The target is Group-specific protein from Bacillus weihaiensis.

Target sequence: MSVDSVKHEIFTVMSLDKLSEYERVRKLDKLLNRKKHFHCPNTHKCLQEIKVELKSYIHNDEYEFGELQEKIGQILI

Starting antibody Fv, with heavy (HC) and light (LC) chains each numbered sequentially: VH: QVQLVQSGAEVVKPGASVKVSCKASGYTFTKYSYHWVRQAPGQGLEWIGSIDASSGKTNYAQKFQGRATLTVDTSISTAYMELSRLRSDDTAVYYCTRQDSETQSYFDVWGKGTTVTVSS VL: DIVMTQTPLSLSVTPGQPASISCKSSQSVVSKKGRIYLSWYLQKPGQSPQSLIYKGIFEASGVPDRFSGSGSGTDFTLKISRVEAEDVGVYYCGQDLQLPYTFGSGTKVEIK

All structures and binding effects described here are computed predictions, not measurements.

What does LC Tyr54Thr, a framework change, do to the starting design?

Result: It is a predicted loss. LC Tyr54 hydrogen-bonds to target Lys55 and rests against target His59, whereas the threonine design cannot be placed reliably on the target. Threonine keeps a hydroxyl but probably lacks the ring's reach and packing surface. The starting design remains the template, the best so far, on which the next change is made.

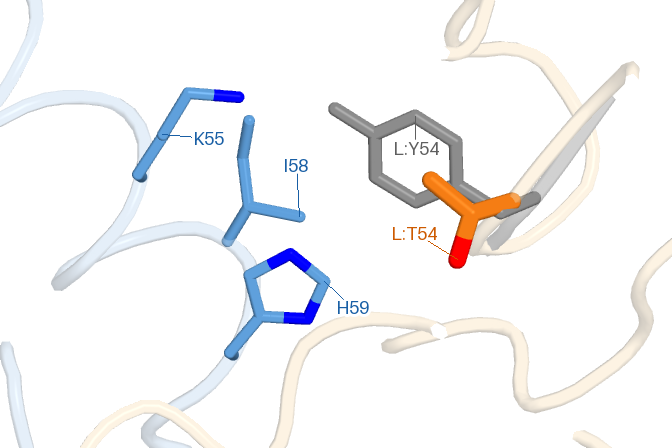
LC Tyr54Thr near target Lys55, Ile58 and His59, with the old side chain gray, the new one orange and target residues blue. Only one of the repeated predictions is pictured each time, with dashes for its possible hydrogen bonds; the text follows the consensus of the predictions, so the two can differ.

How does LC Tyr37Asn/Ile57Val/Phe58His fare?

Result: The design is far inferior by the score and has no dependable binding pose. In the template, LC Tyr37 hydrogen-bonds to target Asp61, LC Ile57 lies against target Tyr22 and Arg26, and LC Phe58 covers target Tyr22, Val25, Arg26 and Ile58. Smaller or more polar side chains may fill these sites poorly, but the three effects cannot be separated.

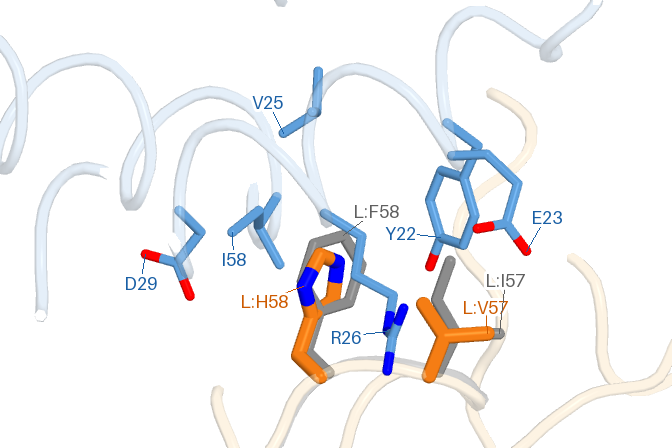
LC Phe58His/Ile57Val, overlaid on the template's pose, near target Tyr22, Val25, Arg26 and Ile58.

What about LC Tyr37His, in CDR-L1?

Result: The model rates it more likely to bind, and it becomes the template. Histidine keeps the hydrogen bond to target Asp61 and also packs against that residue, suggesting that a compact ring able to donate a hydrogen bond suits this carboxylate. Nearby, LC Ser31 trades its hydrogen bond to Asp61 for packing, and LC Lys33 shifts its packing from Asp61 to target Glu62 and Glu64.

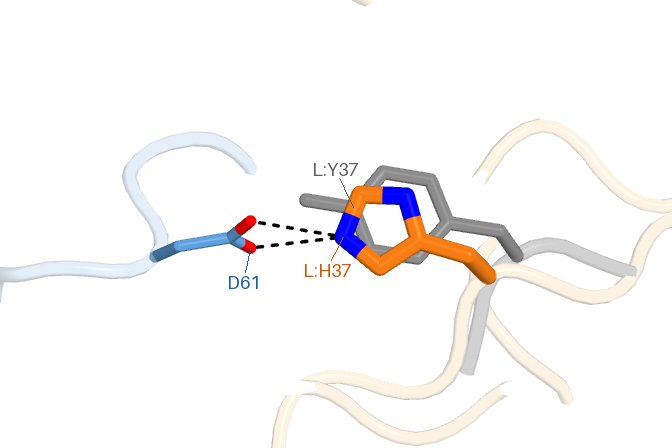
LC Tyr37His beside target Asp61.

What follows from LC Lys33His/Ile57Glu?

Result: A large predicted loss, with the binding mode left uncertain. LC Lys33 forms salt bridges with target Glu62 and Glu64, which a mostly neutral histidine would struggle to maintain. LC Ile57 touches target Tyr22, Glu23 and Arg26, so glutamate there could bring like charges together at Glu23. Either change might be responsible.

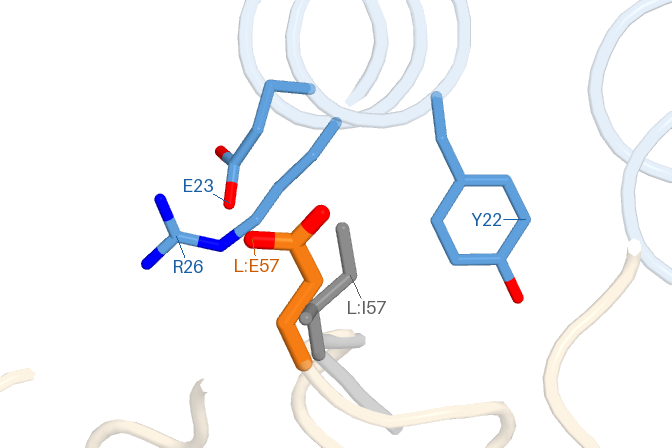
LC Ile57Glu, overlaid on the template's pose, near target Tyr22, Glu23 and Arg26.

How does HC Asp100Leu/Ser105Asn with LC Ile57Val compare?

Result: It is much less likely to bind, by the model, which finds no trustworthy pose. In the template, HC Asp100 makes no lasting contact with the target, HC Ser105 sits against target His59, and LC Ile57 meets target Tyr22, Glu23 and Arg26. Asparagine might crowd His59, or valine might leave a gap, but neither is tested alone.

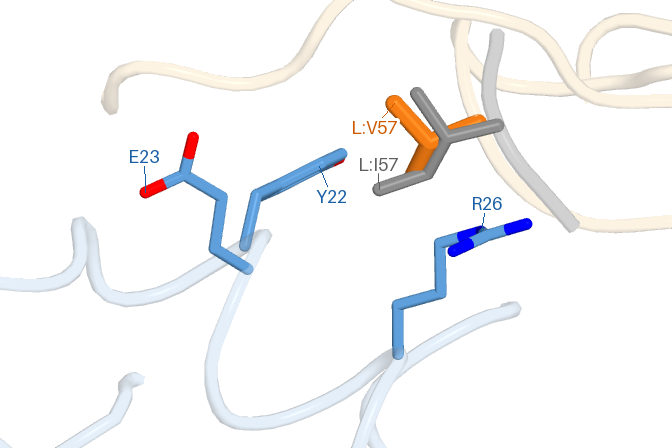
LC Ile57Val near target Tyr22, Glu23 and Arg26.

What happens with LC Ser31Arg/Arg35Lys, both in CDR-L1?

Result: The pair is superior by the score and is carried forward. Where serine only packs against target Asp61, LC Arg31 adds a salt bridge. LC Lys35 gives up arginine's contact with target Ile58 but still lies along Tyr22, Tyr57 and Asp61, and still hydrogen-bonds to the target backbone at Tyr57, Asn60 and Tyr63. Extra positive charge beside an acidic loop is a plausible explanation, though the gain belongs to the pair.

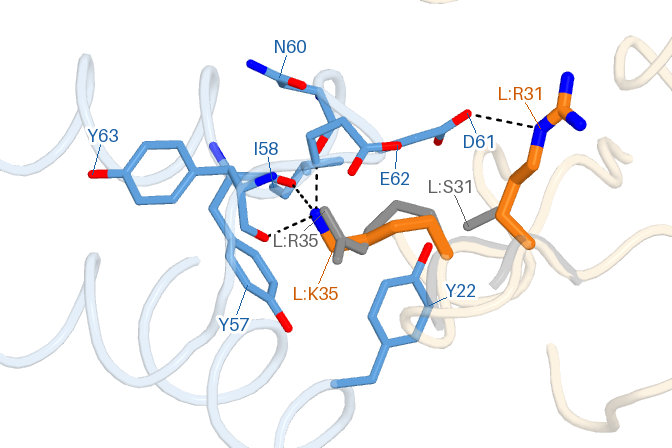
LC Arg35Lys/Ser31Arg among target Tyr22, Tyr57, Asn60, Asp61 and Tyr63.

Where does LC Lys32Asn/His37Leu/Phe58Tyr leave the design?

Result: Far below the template by the score, and without a reliable placement. LC Lys32 only grazes target Glu62, but replacing it removes a positive charge near the acidic loop. Leucine cannot reproduce the hydrogen bond from LC His37 to target Asp61, and tyrosine brings a hydroxyl into the largely nonpolar site of LC Phe58. Any of these could contribute.

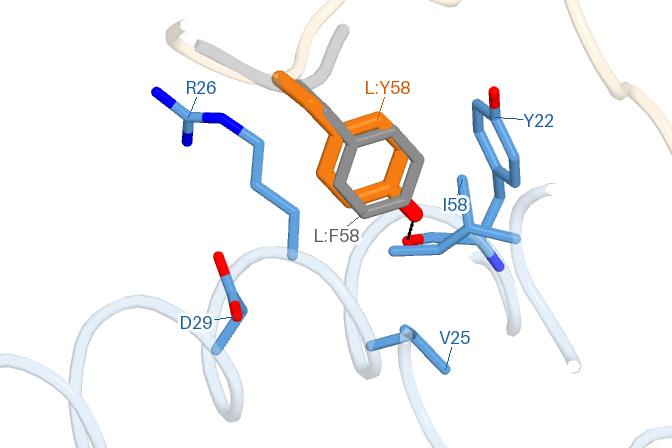
LC Phe58Tyr near target Tyr22, Val25, Arg26 and Ile58.

What is the effect of LC Ile57Leu/Phe58Gly, in CDR-L2?

Result: The predicted loss is large, and no convincing pose emerges. Glycine removes the whole ring that covers target Tyr22, Val25, Arg26 and Ile58, while leucine moves the branch point of the neighboring side chain. Lost hydrophobic packing is a likely cause, although the pair does not isolate it.

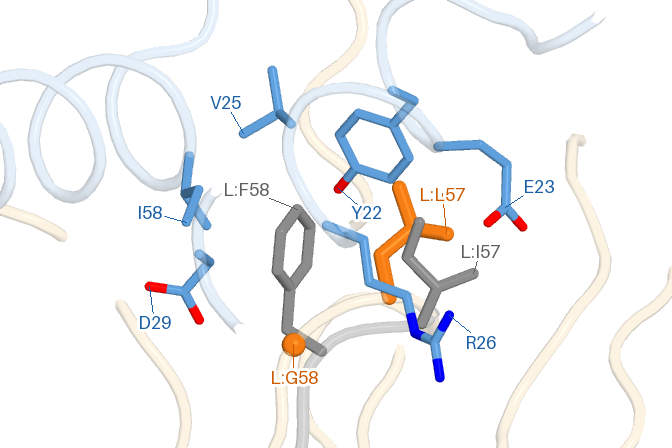
LC Phe58Gly/Ile57Leu, overlaid on the template's pose, near target Tyr22, Val25, Arg26 and Ile58.

And LC Tyr54Asp/Phe58Leu?

Result: This design is far less likely to bind, by the model, and its position on the target is uncertain. In the current template, LC Tyr54 rests on target Ile58 and His59, and LC Phe58 also meets Ile58. Both rings go at once, and a short acid and an aliphatic side chain probably cover this helical surface less well.

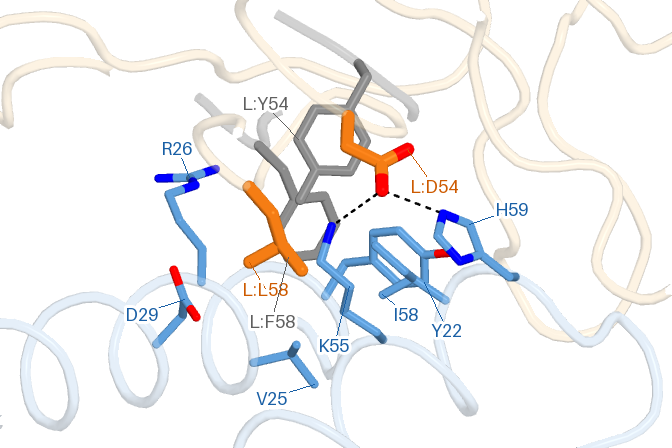
LC Phe58Leu/Tyr54Asp near target Tyr22, Val25, Ile58 and His59.

How does LC Phe58Tyr do on its own?

Result: It is far inferior by the score. Tyrosine retains the packing on target Tyr22, Val25, Arg26 and Ile58 and even adds a hydrogen bond to the Tyr22 backbone, so the contacts do not explain the drop. Burying a hydroxyl may cost more than the bond returns. An added hydrogen bond need not mean a better design.

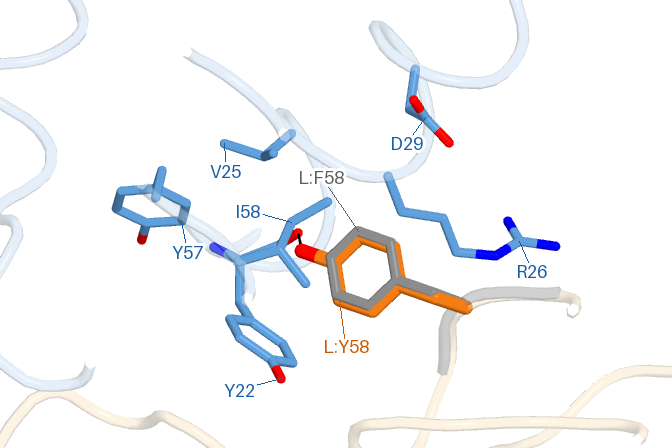
LC Phe58Tyr beside target Tyr22, Val25, Arg26 and Ile58.

What does the single change LC Ile57Met bring?

Result: A predicted loss. Methionine still lies against target Tyr22 and Arg26, and the backbone hydrogen bond to Arg26 survives, but contact with target Glu23 disappears. The site may prefer isoleucine's particular branched shape to hydrophobic bulk in general.

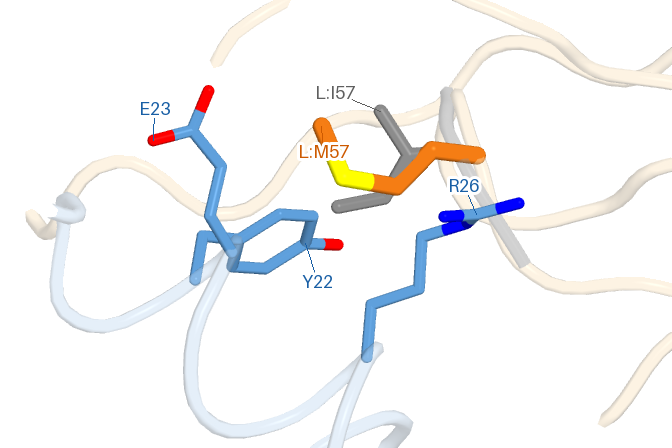
LC Ile57Met near target Tyr22, Glu23 and Arg26.

What comes of LC Arg31Thr/Glu59Leu?

Result: The model finds it much less likely to bind. LC Thr31 only brushes target Asp61, where arginine forms a salt bridge. LC Leu59 makes no consistent target contact, whereas glutamate pairs with target Arg26. The salt bridge from LC Asp65 to target Lys30 also goes. Charge pairing weakens on both sides of the site, which plausibly accounts for the combined loss.

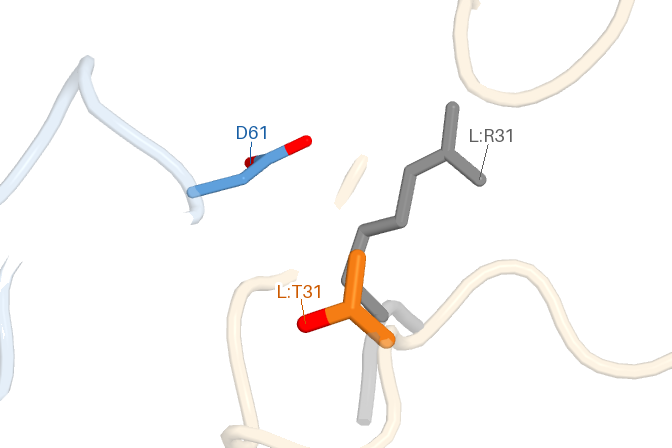
LC Arg31Thr beside target Asp61.

How does HC Asp100Leu/Thr103Tyr, in CDR-H3, turn out?

Result: It is a predicted gain and becomes the template. HC Thr103 touches target Lys55 and His59, while tyrosine keeps only the His59 contact. Neither residue at HC 100 engages the target steadily. The contacts therefore offer no clear explanation. A ring may suit His59 better, or leucine may influence the loop's shape.

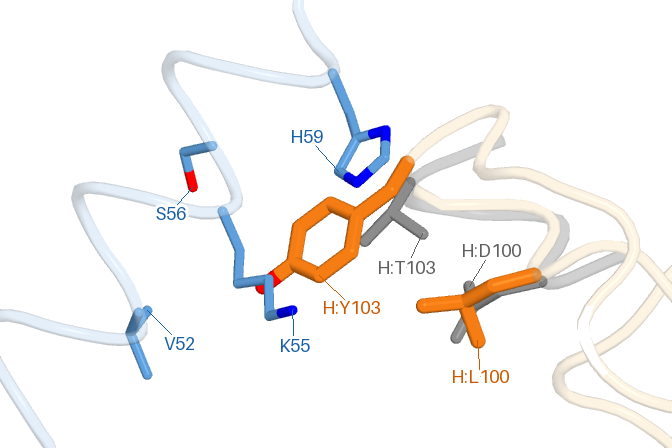
HC Thr103Tyr/Asp100Leu near target Lys55, Ser56 and His59.

What about LC Ile36Gln/His37Asn?

Result: The score marks it as far inferior. LC Ile36 packs against target Tyr22 and makes a backbone hydrogen bond to it, but glutamine scarcely reaches that residue. LC Asn37 loses histidine's hold on target Asp61, and LC Lys33 loses its salt bridge to target Glu62. New contacts from HC Gln104 to target His59 and from LC Phe58 to target Asp29 apparently cannot offset a loosened CDR-L1.

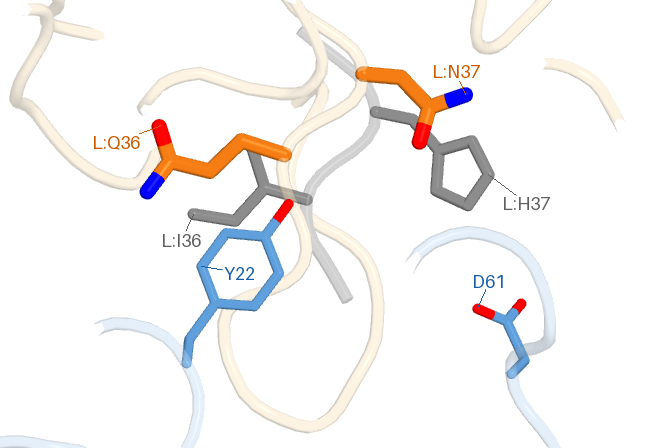
LC Ile36Gln/His37Asn near target Tyr22 and Asp61.

What happens when HC Phe107Leu is combined with LC Val29Leu/Glu59Asp?

Result: The combination is more likely to bind, by the model, and is kept as the template. LC Glu59 pairs with target Arg26 alone, whereas the shorter aspartate forms salt bridges with both Arg26 and Lys30. HC 107 and LC 29 have no persistent target contact before or after. The extra charge pair is the visible candidate, but the leucines could help indirectly.

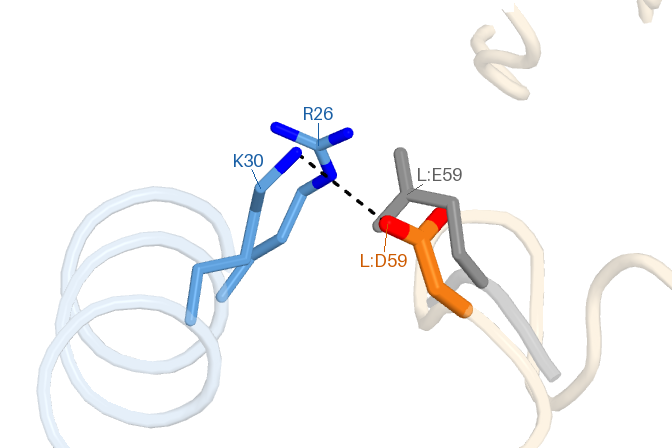
LC Glu59Asp beside target Arg26 and Lys30.

How does LC His37Lys/Tyr54Phe/Ile57Arg compare?

Result: It brings a large predicted loss and no dependable pose. Lysine could complement target Asp61 in charge but lacks the compact ring of LC His37. Phenylalanine removes the hydroxyl from the ring beside target Ile58 and His59, and arginine at LC 57 puts positive charge next to target Arg26. Their separate effects are unknown.

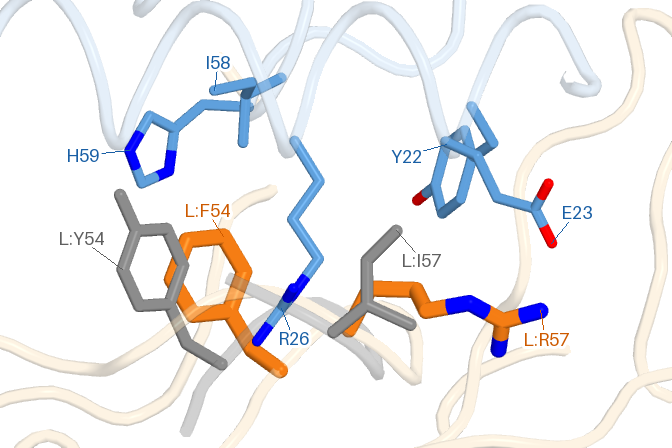
LC Ile57Arg/Tyr54Phe near target Tyr22, Arg26, Ile58 and His59.

What does LC Ile57Phe do?

Result: The design is much less likely to bind, by the model. The ring still meets target Tyr22 and Arg26, but both the Glu23 contact and the backbone hydrogen bond to Arg26 are lost. Its bulk may push the loop away from the helix. As with methionine, being hydrophobic does not seem sufficient here.

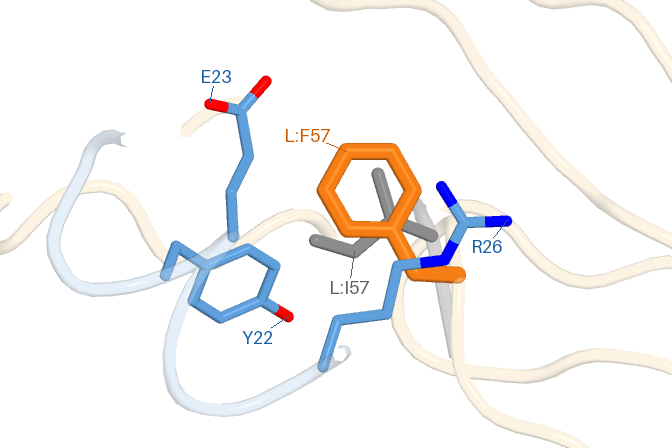
LC Ile57Phe near target Tyr22, Glu23 and Arg26.

What is the outcome of LC Tyr54Arg?

Result: It is far inferior by the score. Arginine stays against target His59 and gains a hydrogen bond to it, but loses tyrosine's packing on target Ile58. Together with the threonine design, this suggests that the aromatic ring offers a fit that hydrogen-bonding ability cannot replace.

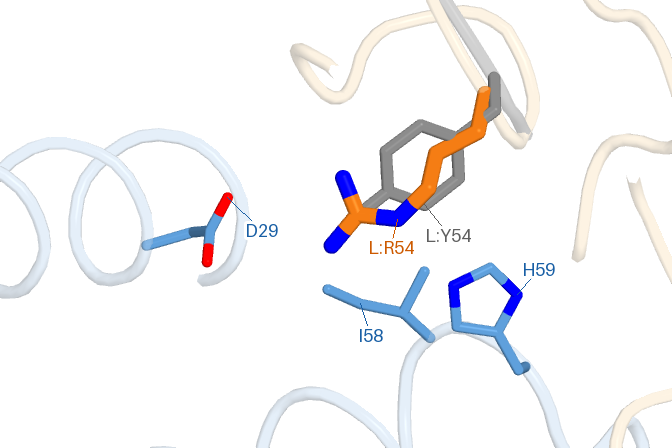
LC Tyr54Arg near target Asp29, Ile58 and His59.

The best design overall carries HC Asp100Leu/Thr103Tyr/Phe107Leu and LC Val29Leu/Ser31Arg/Arg35Lys/Tyr37His/Glu59Asp. It is far superior to the starting design by the score, and its interface is predicted with confidence.

Final sequence: VH: QVQLVQSGAEVVKPGASVKVSCKASGYTFTKYSYHWVRQAPGQGLEWIGSIDASSGKTNYAQKFQGRATLTVDTSISTAYMELSRLRSDDTAVYYCTRQLSEYQSYLDVWGKGTTVTVSS VL: DIVMTQTPLSLSVTPGQPASISCKSSQSLVRKKGKIHLSWYLQKPGQSPQSLIYKGIFDASGVPDRFSGSGSGTDFTLKISRVEAEDVGVYYCGQDLQLPYTFGSGTKVEIK

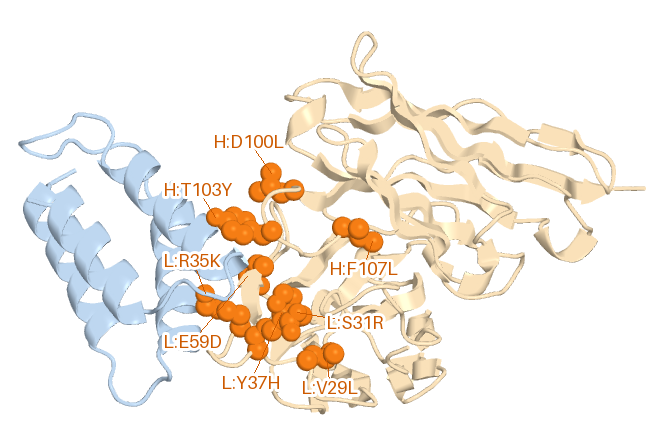
The whole final complex, with the target pale blue, the binder pale orange and side chains that differ from the start as orange spheres.

The predictions favor a binder that matches the charges on either side of a closely fitted hydrophobic patch. The target's acidic loop calls for positive side chains: LC Arg31 and LC Lys55 pair with Asp61, and LC Lys33 with Glu62 and Glu64. LC His37 adds a hydrogen bond to Asp61, while LC Lys35 engages the surrounding backbone. Target Arg26 and Lys30 call for acids, with LC Asp59 reaching both and LC Asp65 reaching Lys30.

On the helical patch around target Tyr22, Val25 and Ile58, the model favors the original LC Ile36, Tyr54, Ile57 and Phe58, with single changes supporting the last three. The heavy chain completes the site at target His59, where HC Tyr103 and HC Tyr106 pack and HC Ser105 forms a hydrogen bond. In the final model, HC Tyr103 also hydrogen-bonds to target Ser56 and touches Asn60.

The predictions argue against stripping the complementary charges, replacing the ring at LC 54, reshaping the isoleucine at LC 57, or adding even a hydroxyl at LC 58. On this patch, they favor a close fit over an extra hydrogen bond.